# Shaping a nanobody against a DUF1330 domain-containing protein

The target is a DUF1330 domain-containing protein from Pseudomonadota.

Target sequence: MSAYVIVEITDKDEAAKATYAKAAMSVVESFGGIFVARGPVSVLHGAGTFERGLVIEFADREAALTWYNSPEYQALIEGRDIAFDSRFVLIG

Starting nanobody, numbered sequentially and not by an antibody scheme: EVQLVESGGGLVQPGRSLTLSCAASGFTVSIYNMGWYRQAPGKQRELVAAIRGGRLEYADSVKGRFTISRDNAKNSIYLQMNSLRPEDTALYYCAASHYWLDKDYWGQGTQVTVSS

Here is the predicted structure of the unmutated complex.
């Protein structure tokens, strides 16, 4: 029933990170997303280069895609990609 | 430099009220998750109250008695503690976090002691 967005990130730019952070949490929440986990990444098996991760829960797959594709979130992506290297994966 | 400075703790009798303050510098409280935590001797630190975006959260033990609030103009958060009980005796900490950032910030704490 729930869908999950798995985000893996490695920090690149402190000023861009601060700017992205000002808006990113509230945009997720305004589309019904709930942050359920956060922490350092340890690779147990497989290739991986990211240092940190977080998990966002949405009511379903459509809610997650609506958030990601929203004009509100898409406006943040340029700054996000300056701030971090990242991978976003939707499960559900 | 990020700092969180708590104030307002003290010794009070059961049934009385206190207001805790937490002044932040080096970041803006409105864009962070802000919270109050407490730790009594021999116990684990526990969440008391938090503002996460537009949502307020309270520990079950303090619901109806404690109120968290935020004043953006003063870059501060507060904890109004009413109907204090001896069980509320603890060192109270202000904390700030952000899910997209890796560092949490903590104040040094302010002691609240509720006894006759």
């Amino acid at each position: 029933m729930s869908a999950y967005v798995i985000v893996e990130i490695t920090d690149k730019d402190e000023a861009a990170k601060a700017t992205y952070a000002k808006a990113a949490m509230s945009v997720v929440e305004s589309f019904g997303g709930i942050f359920v986990a956060r922490g350092p990444v340890s690779v147990l098996h497989g290739a991986g280069t990211f240092e940190r991760g977080l998990v966002i829960e949405f009511a379903d797959r459509e809610a997650a895609l609506t958030w990601y594709n929203s004009p509100e979130y898409q406006a943040l992506i340029e700054g996000r990609d300056i701030a971090f290297d990242s991978r976003f994966v939707l499960i559900g | 430099e990020v700092q969180l400075v708590e104030s307002g703790g003290g010794l009070v009798q059961p049934g009385r009220s206190l207001t805790l303050s937490c002044a932040a510098s080096g970041f803006t409280v409105s864009i962070y998750n802000m919270g109050w935590y407490r730790q009594a001797p021999g116990k684990q630190r526990e969440l008391v109250a938090a503002i996460r975006g537009g949502r307020l959260e309270y520990a079950d033990s303090v619901k109806g008695r404690f109120t968290i609030s935020r004043d953006n103009a003063k870059n501060s958060i507060y904890l109004q503690m009413n109907s204090l009980r001896p069980e509320d005796t603890a060192l109270y900490y202000c904390a700030a976090s952000h899910y997209w950032l890796d560092k949490d910030y903590w104040g040094q704490g302010t002691q609240v002691t509720v006894s006759s």

All structures here are computed models, and every binding outcome is a prediction drawn from them, not a measurement.

## The CDR3 and CDR1 loops

Trial 1 changes D to T at position 104, in the binder's CDR3. The starting design, which serves as the first template, cannot be placed reliably on the target, so D104 has no assignable partners. The mutation is expected to weaken the complex. The variant has no reliable placement either, which leaves no contacts to explain the cost of removing this negative charge. D104 stays.

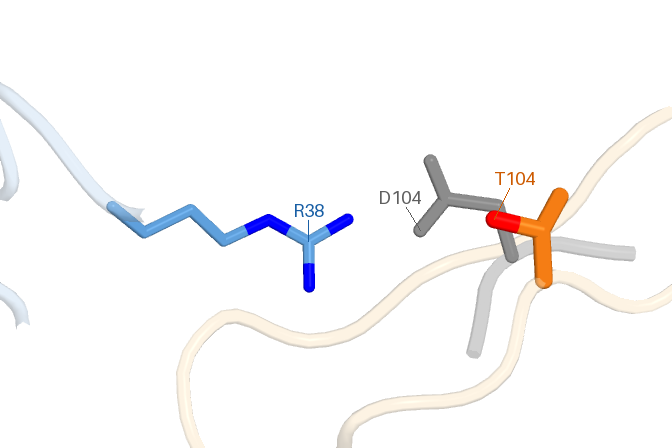
D to T at binder position 104, with the old side chain in gray, the new one in orange and target R38 in blue. Throughout, dashed lines are the polar contacts of just the one model drawn; the discussion ignores those that don't recur across predictions.

Trial 2 changes I to T at position 31, in CDR1, where the partners of the isoleucine are likewise unknown. The predicted effect on binding is favorable. The nanobody now takes up a defined position, with T31 just grazing target K22 and M25. A smaller, more polar side chain may suit the edge of the site better, although such light contact is only a partial explanation. This variant becomes the template.

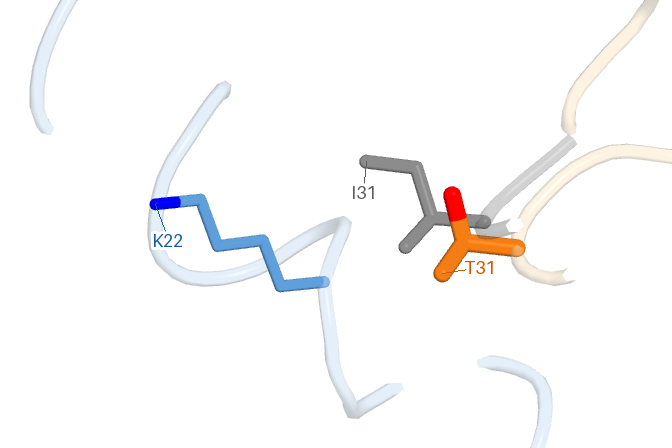
I to T at binder position 31, shown with target K22.

Trial 3 changes W to M at position 100, in CDR3. The tryptophan lies against target V7, I9, Y20, A24, M25, F35, L54 and F88, and its backbone forms a hydrogen bond to target R52. According to the prediction, the mutation probably impairs binding severely. The model no longer settles on a complex. These target residues line a hydrophobic pocket between helix and strands, and methionine, though nonpolar, is presumably too slender and flexible to fill it as a broad indole ring does. W100 is kept.

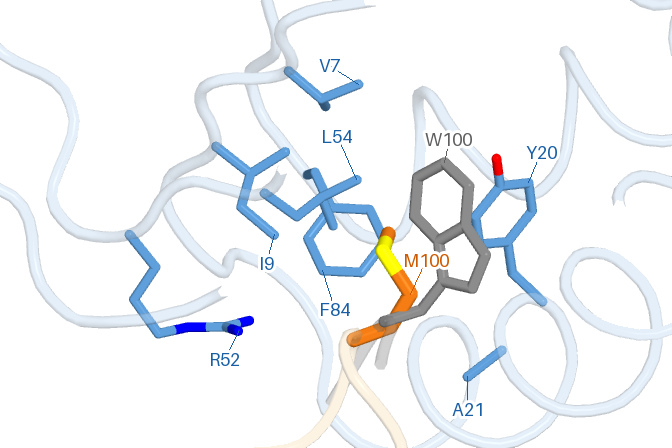
W to M at binder position 100, among target V7, I9, Y20, A21, R52, L54 and F84.

Trial 4 changes L to H at position 101. The leucine rests on target K17 and A21, while its backbone hydrogen bonds to target R38. With histidine in place, the target is predicted to be engaged far less well than by the template. No dependable binding geometry remains. The methyl group of an alanine and the hydrocarbon stem of a lysine offer a nonpolar surface, which likely suits leucine better than a polar ring. The template keeps L101.

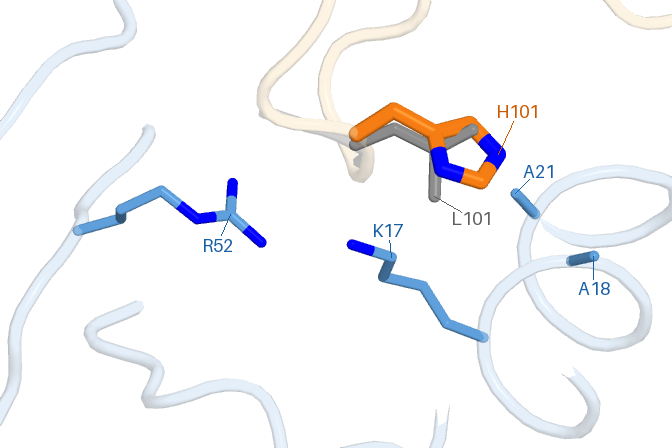
L to H at binder position 101, shown with target K17, A18, A21 and R52.

## The CDR2 turn

Trial 5 changes G to S at position 54, where the glycine makes no lasting contact with the target. In the computed comparison, this binder outperforms the template. The serine makes no lasting contact either, but the interface shifts elsewhere. The backbone of binder G53 gains a hydrogen bond to target E29, and binder Y99 meets target A37. Binder D102 forms a salt bridge with target R38 and is no longer close to the like charge of target D11. The backbones of binder H98 and L101 give up their hydrogen bonds to R38. The benefit seems indirect, perhaps arising from a less flexible turn that seats the nanobody differently. S54 is carried forward.

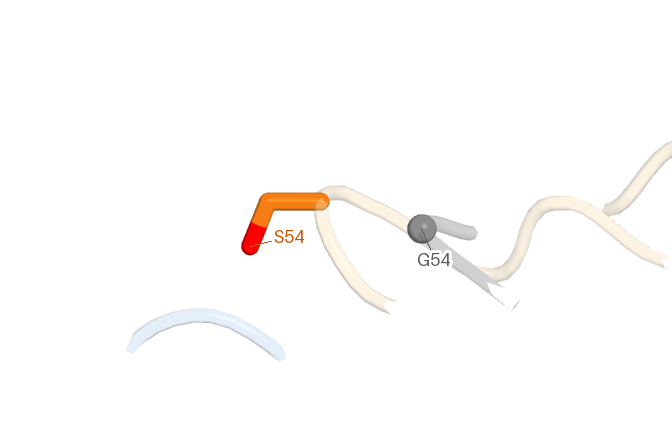
G to S at binder position 54, with no target residue near enough to be drawn.

Trial 6 changes G to K at position 53, the glycine whose backbone now bonds to target E29. This mutation is expected to weaken the complex. The lysine lies against target S26 and hydrogen bonds to it. Binder R52 gains contact with target M25 and a salt bridge to E29, and the backbone of binder H98 regains its bond to target R38. However, binder Y99 leaves target A37, and binder D102 loses its salt bridge to R38. The new contacts apparently do not repay the disturbance to CDR3, so G53 remains.

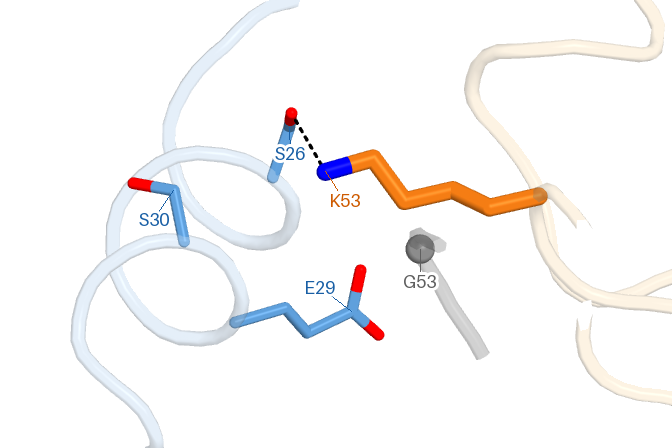
G to K at binder position 53, shown with target S26, E29 and S30.

## The CDR3 tip and the CDR2 flank

Trial 7 changes L to R at position 101, where the leucine still rests on target K17 and A21. The predicted effect on binding is strongly detrimental. The nanobody loses its defined position. Arginine would bring a positive charge near target K17, but since histidine also fares badly, the simpler inference is that this patch of helix favors a nonpolar partner. L101 is retained.

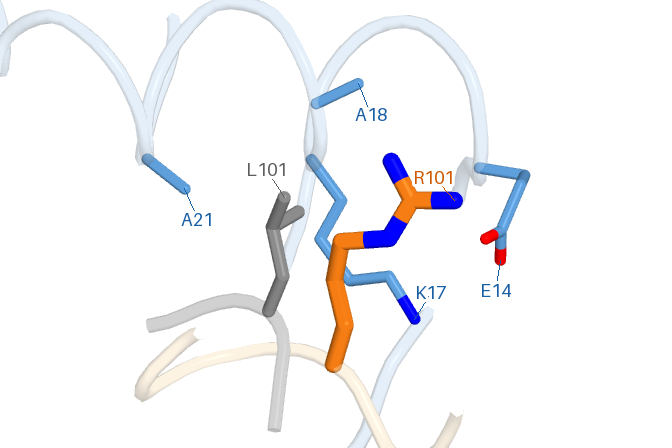
L to R at binder position 101, shown with target E14, K17, A18 and A21.

Trial 8 changes K to W at position 103. The lysine reaches the target only through its backbone, which hydrogen bonds to target R38. Judging by the model, the mutation probably impairs binding greatly. No reliable complex emerges, and the contacts do not show why, since tryptophan has the same backbone groups. One possibility is that its bulky ring alters the shape of CDR3. K103 stays.

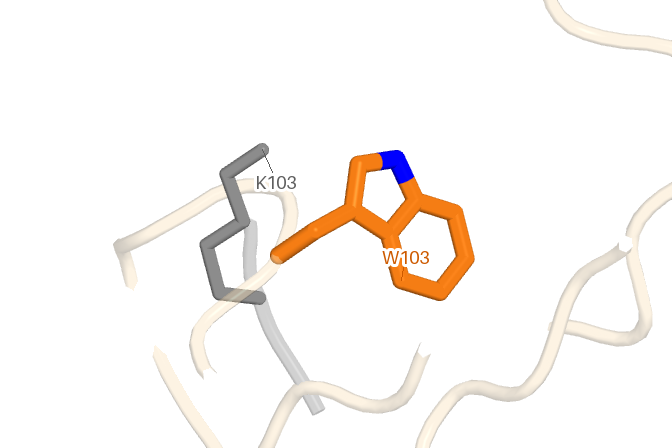
K to W at binder position 103, with no target residue within drawing range.

Trial 9 changes R to N at position 52 of the binder, in CDR2. In the template this arginine only brushes target E29. With asparagine in place, the target is predicted to be engaged about as well as before. N52 brushes E29 in the same way, which suggests that the positive charge contributes little despite the acid nearby. The mutation is not carried forward.

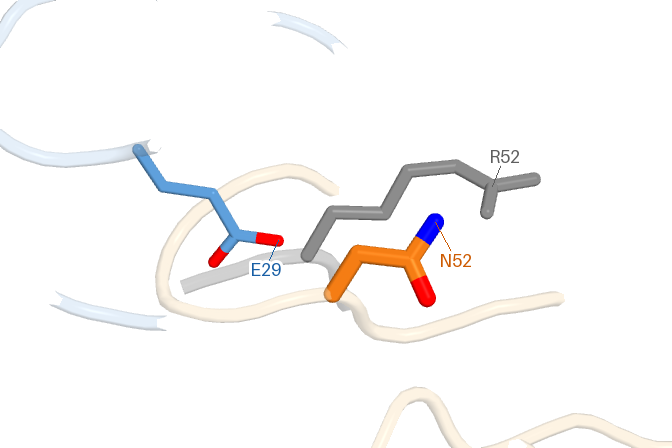
R to N at binder position 52, shown with target E29.

Trial 10 changes W to A at position 100. The tryptophan occupies the same pocket as in trial 3 and now also reaches target I56. This binder is computed to underperform the template by a wide margin. It cannot be placed with confidence. A methyl group would leave the pocket nearly empty, and together with the methionine result this suggests that nonpolar character is not enough without size and shape. The template keeps W100.

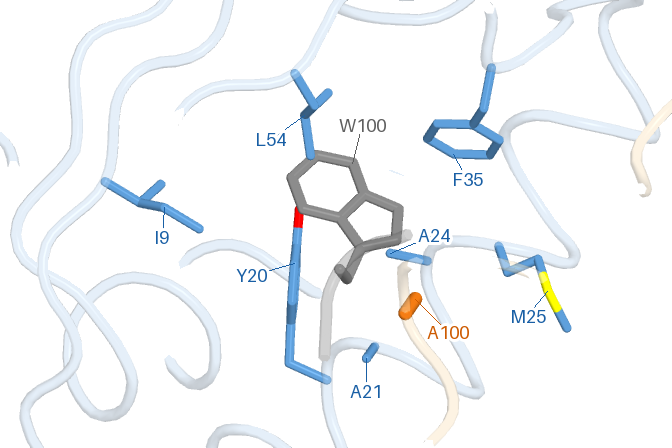
W to A at binder position 100, among target I9, Y20, A21, A24, M25, F35 and L54.

Trial 11 changes G to E at position 53, again replacing the glycine whose backbone bonds to target E29. The mutation is expected to weaken the complex greatly. The model finds no settled arrangement. Because side chains of either charge are disfavored here, the turn may need the small size or backbone freedom of glycine, and repulsion from target E29 could add to the penalty for glutamate. G53 is retained.

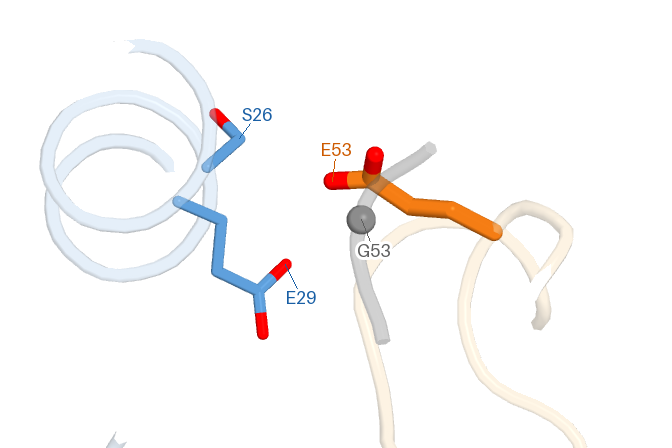
G to E at binder position 53, shown with target S26 and E29.

## The base of CDR3 and neighboring CDR1

Trial 12 changes S to A at position 97, at the start of CDR3, where the serine has only glancing contact with target M25 and R38. The predicted effect on binding is strongly favorable. Alanine touches the same residues just as lightly, and the differences lie elsewhere. Binder N33 gains a hydrogen bond to the backbone of target F35, binder R55 forms a salt bridge with target E57, and binder Y99 settles against target L54. In exchange, N33 and Y99 come away from target M25, and binder G53 loses its bond to target E29. Removing a hydroxyl from the base of the loop may let the binder sit more snugly against the target's strands. A97 joins the template.

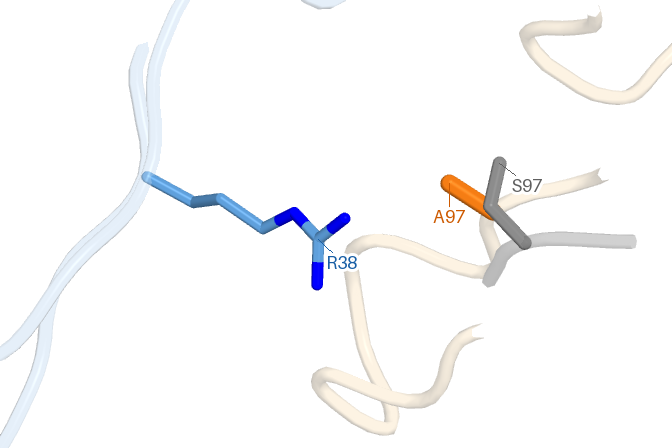
S to A at binder position 97, shown with target R38.

Trial 13 changes N to G at position 33, in CDR1, where the asparagine now hydrogen bonds to the backbone of target F35. The prediction is that this probably impairs binding severely. Glycine makes no persistent contact, and binder Y99 loses its hold on target L54. The asparagine therefore seems both to tie CDR1 to a target strand and to help position the tyrosine. N33 stays.

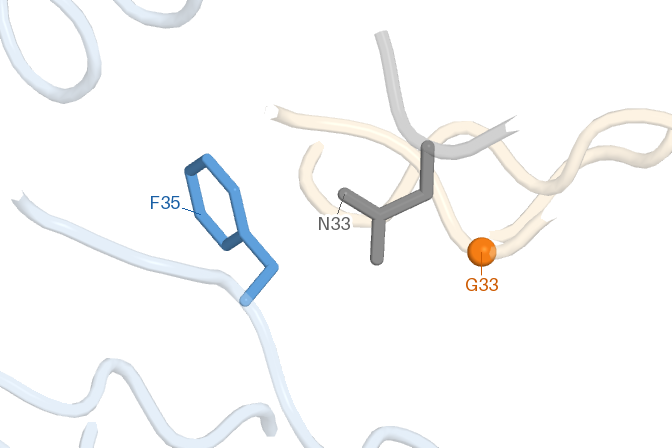
N to G at binder position 33, shown with target F35.

Trial 14 changes H to D at position 98. The histidine lies against target A21 and M25 and hydrogen bonds to the backbone of A21. With aspartate in place, the target is predicted to be engaged better than by the template. D98 only skims target A21, M25 and R38, but binder W100 now presses on A21 and binder T31 on target E29. The smaller residue may make room for its neighbors to fit more closely. Its negative charge may also suit the surroundings of R38, although it forms no salt bridge. This variant becomes the template.

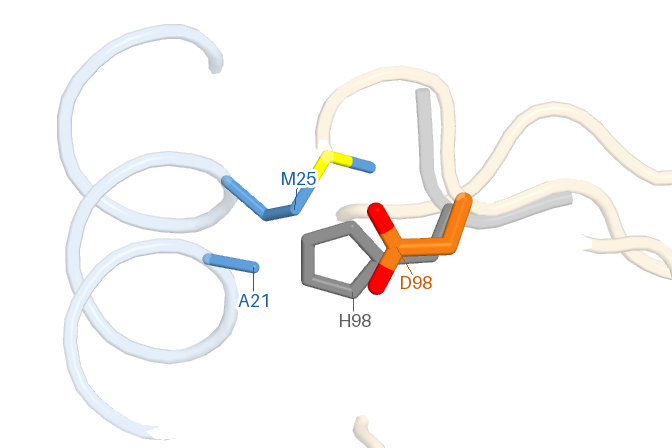
H to D at binder position 98, shown with target A21 and M25.

Trial 15 changes D to K at position 104, where the aspartate forms a salt bridge with target R38. In the computed comparison, this binder falls far short of the template. K104 places a positive charge close to R38, so attraction likely gives way to repulsion. A preference for an acid here also fits trial 1, in which neutral threonine is disfavored on a different template. D104 is kept.

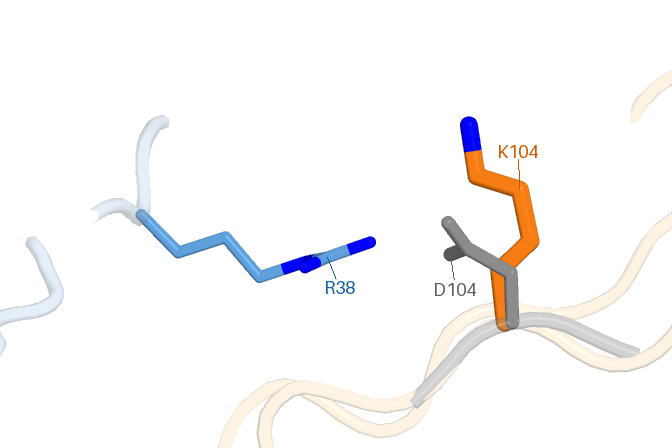
D to K at binder position 104, shown with target R38.

Trial 16 changes N to D at position 33, whose amide still bonds to the backbone of target F35. The mutation is expected to weaken the complex greatly. D33 hardly reaches F35, and the hydrogen bond is gone. Binder T31 also comes away from target M25, and binder Y99 from target L54. Aspartate matches asparagine in size but, like glycine, offers no side-chain hydrogen bond donor, so the position probably needs a donor for a backbone carbonyl. N33 remains.

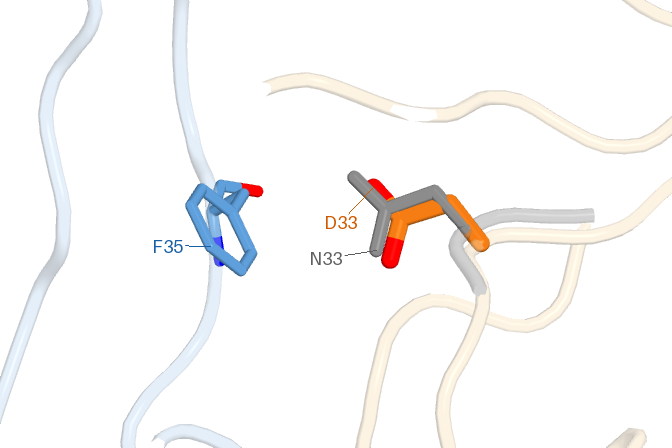
N to D at binder position 33, shown with target F35.

## The whole interface

The best design is the template from trial 14, which is predicted to bind far better than the starting nanobody. It carries I to T at position 31, G to S at position 54, S to A at position 97 and H to D at position 98.

Final sequence: EVQLVESGGGLVQPGRSLTLSCAASGFTVSTYNMGWYRQAPGKQRELVAAIRGSRLEYADSVKGRFTISRDNAKNSIYLQMNSLRPEDTALYYCAAADYWLDKDYWGQGTQVTVSS

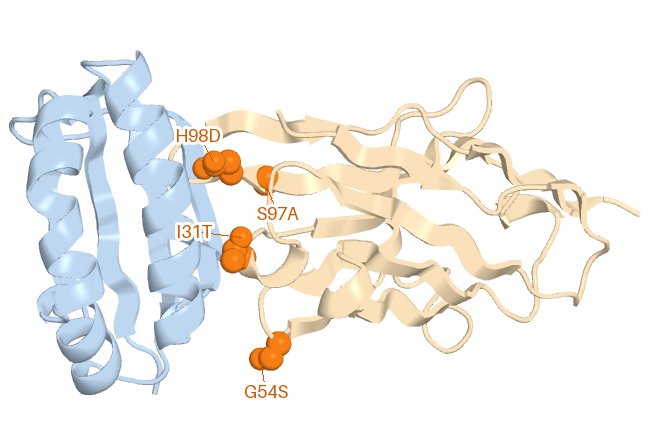
The whole final complex, with the target in pale blue, the binder in pale orange and the side chains that differ from the start as orange spheres.

The predictions favor a binder built around a hydrophobic CDR3 tip. Position 100 calls for the large aromatic ring of tryptophan, which fills the pocket between the target's helix and strands. Position 101 prefers a nonpolar side chain such as leucine against target K17 and A21. Binder Y99 covers target F35, A37, R38 and L54, although no trial varies it.

Around this core, the predictions favor matched polar groups. Binder N33 supplies an amide for the backbone of target F35, and binder D104 supplies an acid for target R38. Binder D102 also pairs with R38, and binder R55 with target E57, though neither is tested by mutation. Small residues do well at the supporting positions: threonine at 31, glycine at 53, serine at 54, alanine at 97 and aspartate at 98. Every accepted mutation introduces a residue that at first touches the target lightly or not at all, which suggests that the gains come from how the main contacts are seated.

The predictions argue against shrinking binder W100, placing a polar or charged side chain at 101, removing the hydrogen bond donor at 33, and neutralizing or reversing the charge at 104. They also disfavor a long charged residue at 53 and tryptophan at 103, even though the residues replaced there meet the target only through their backbones.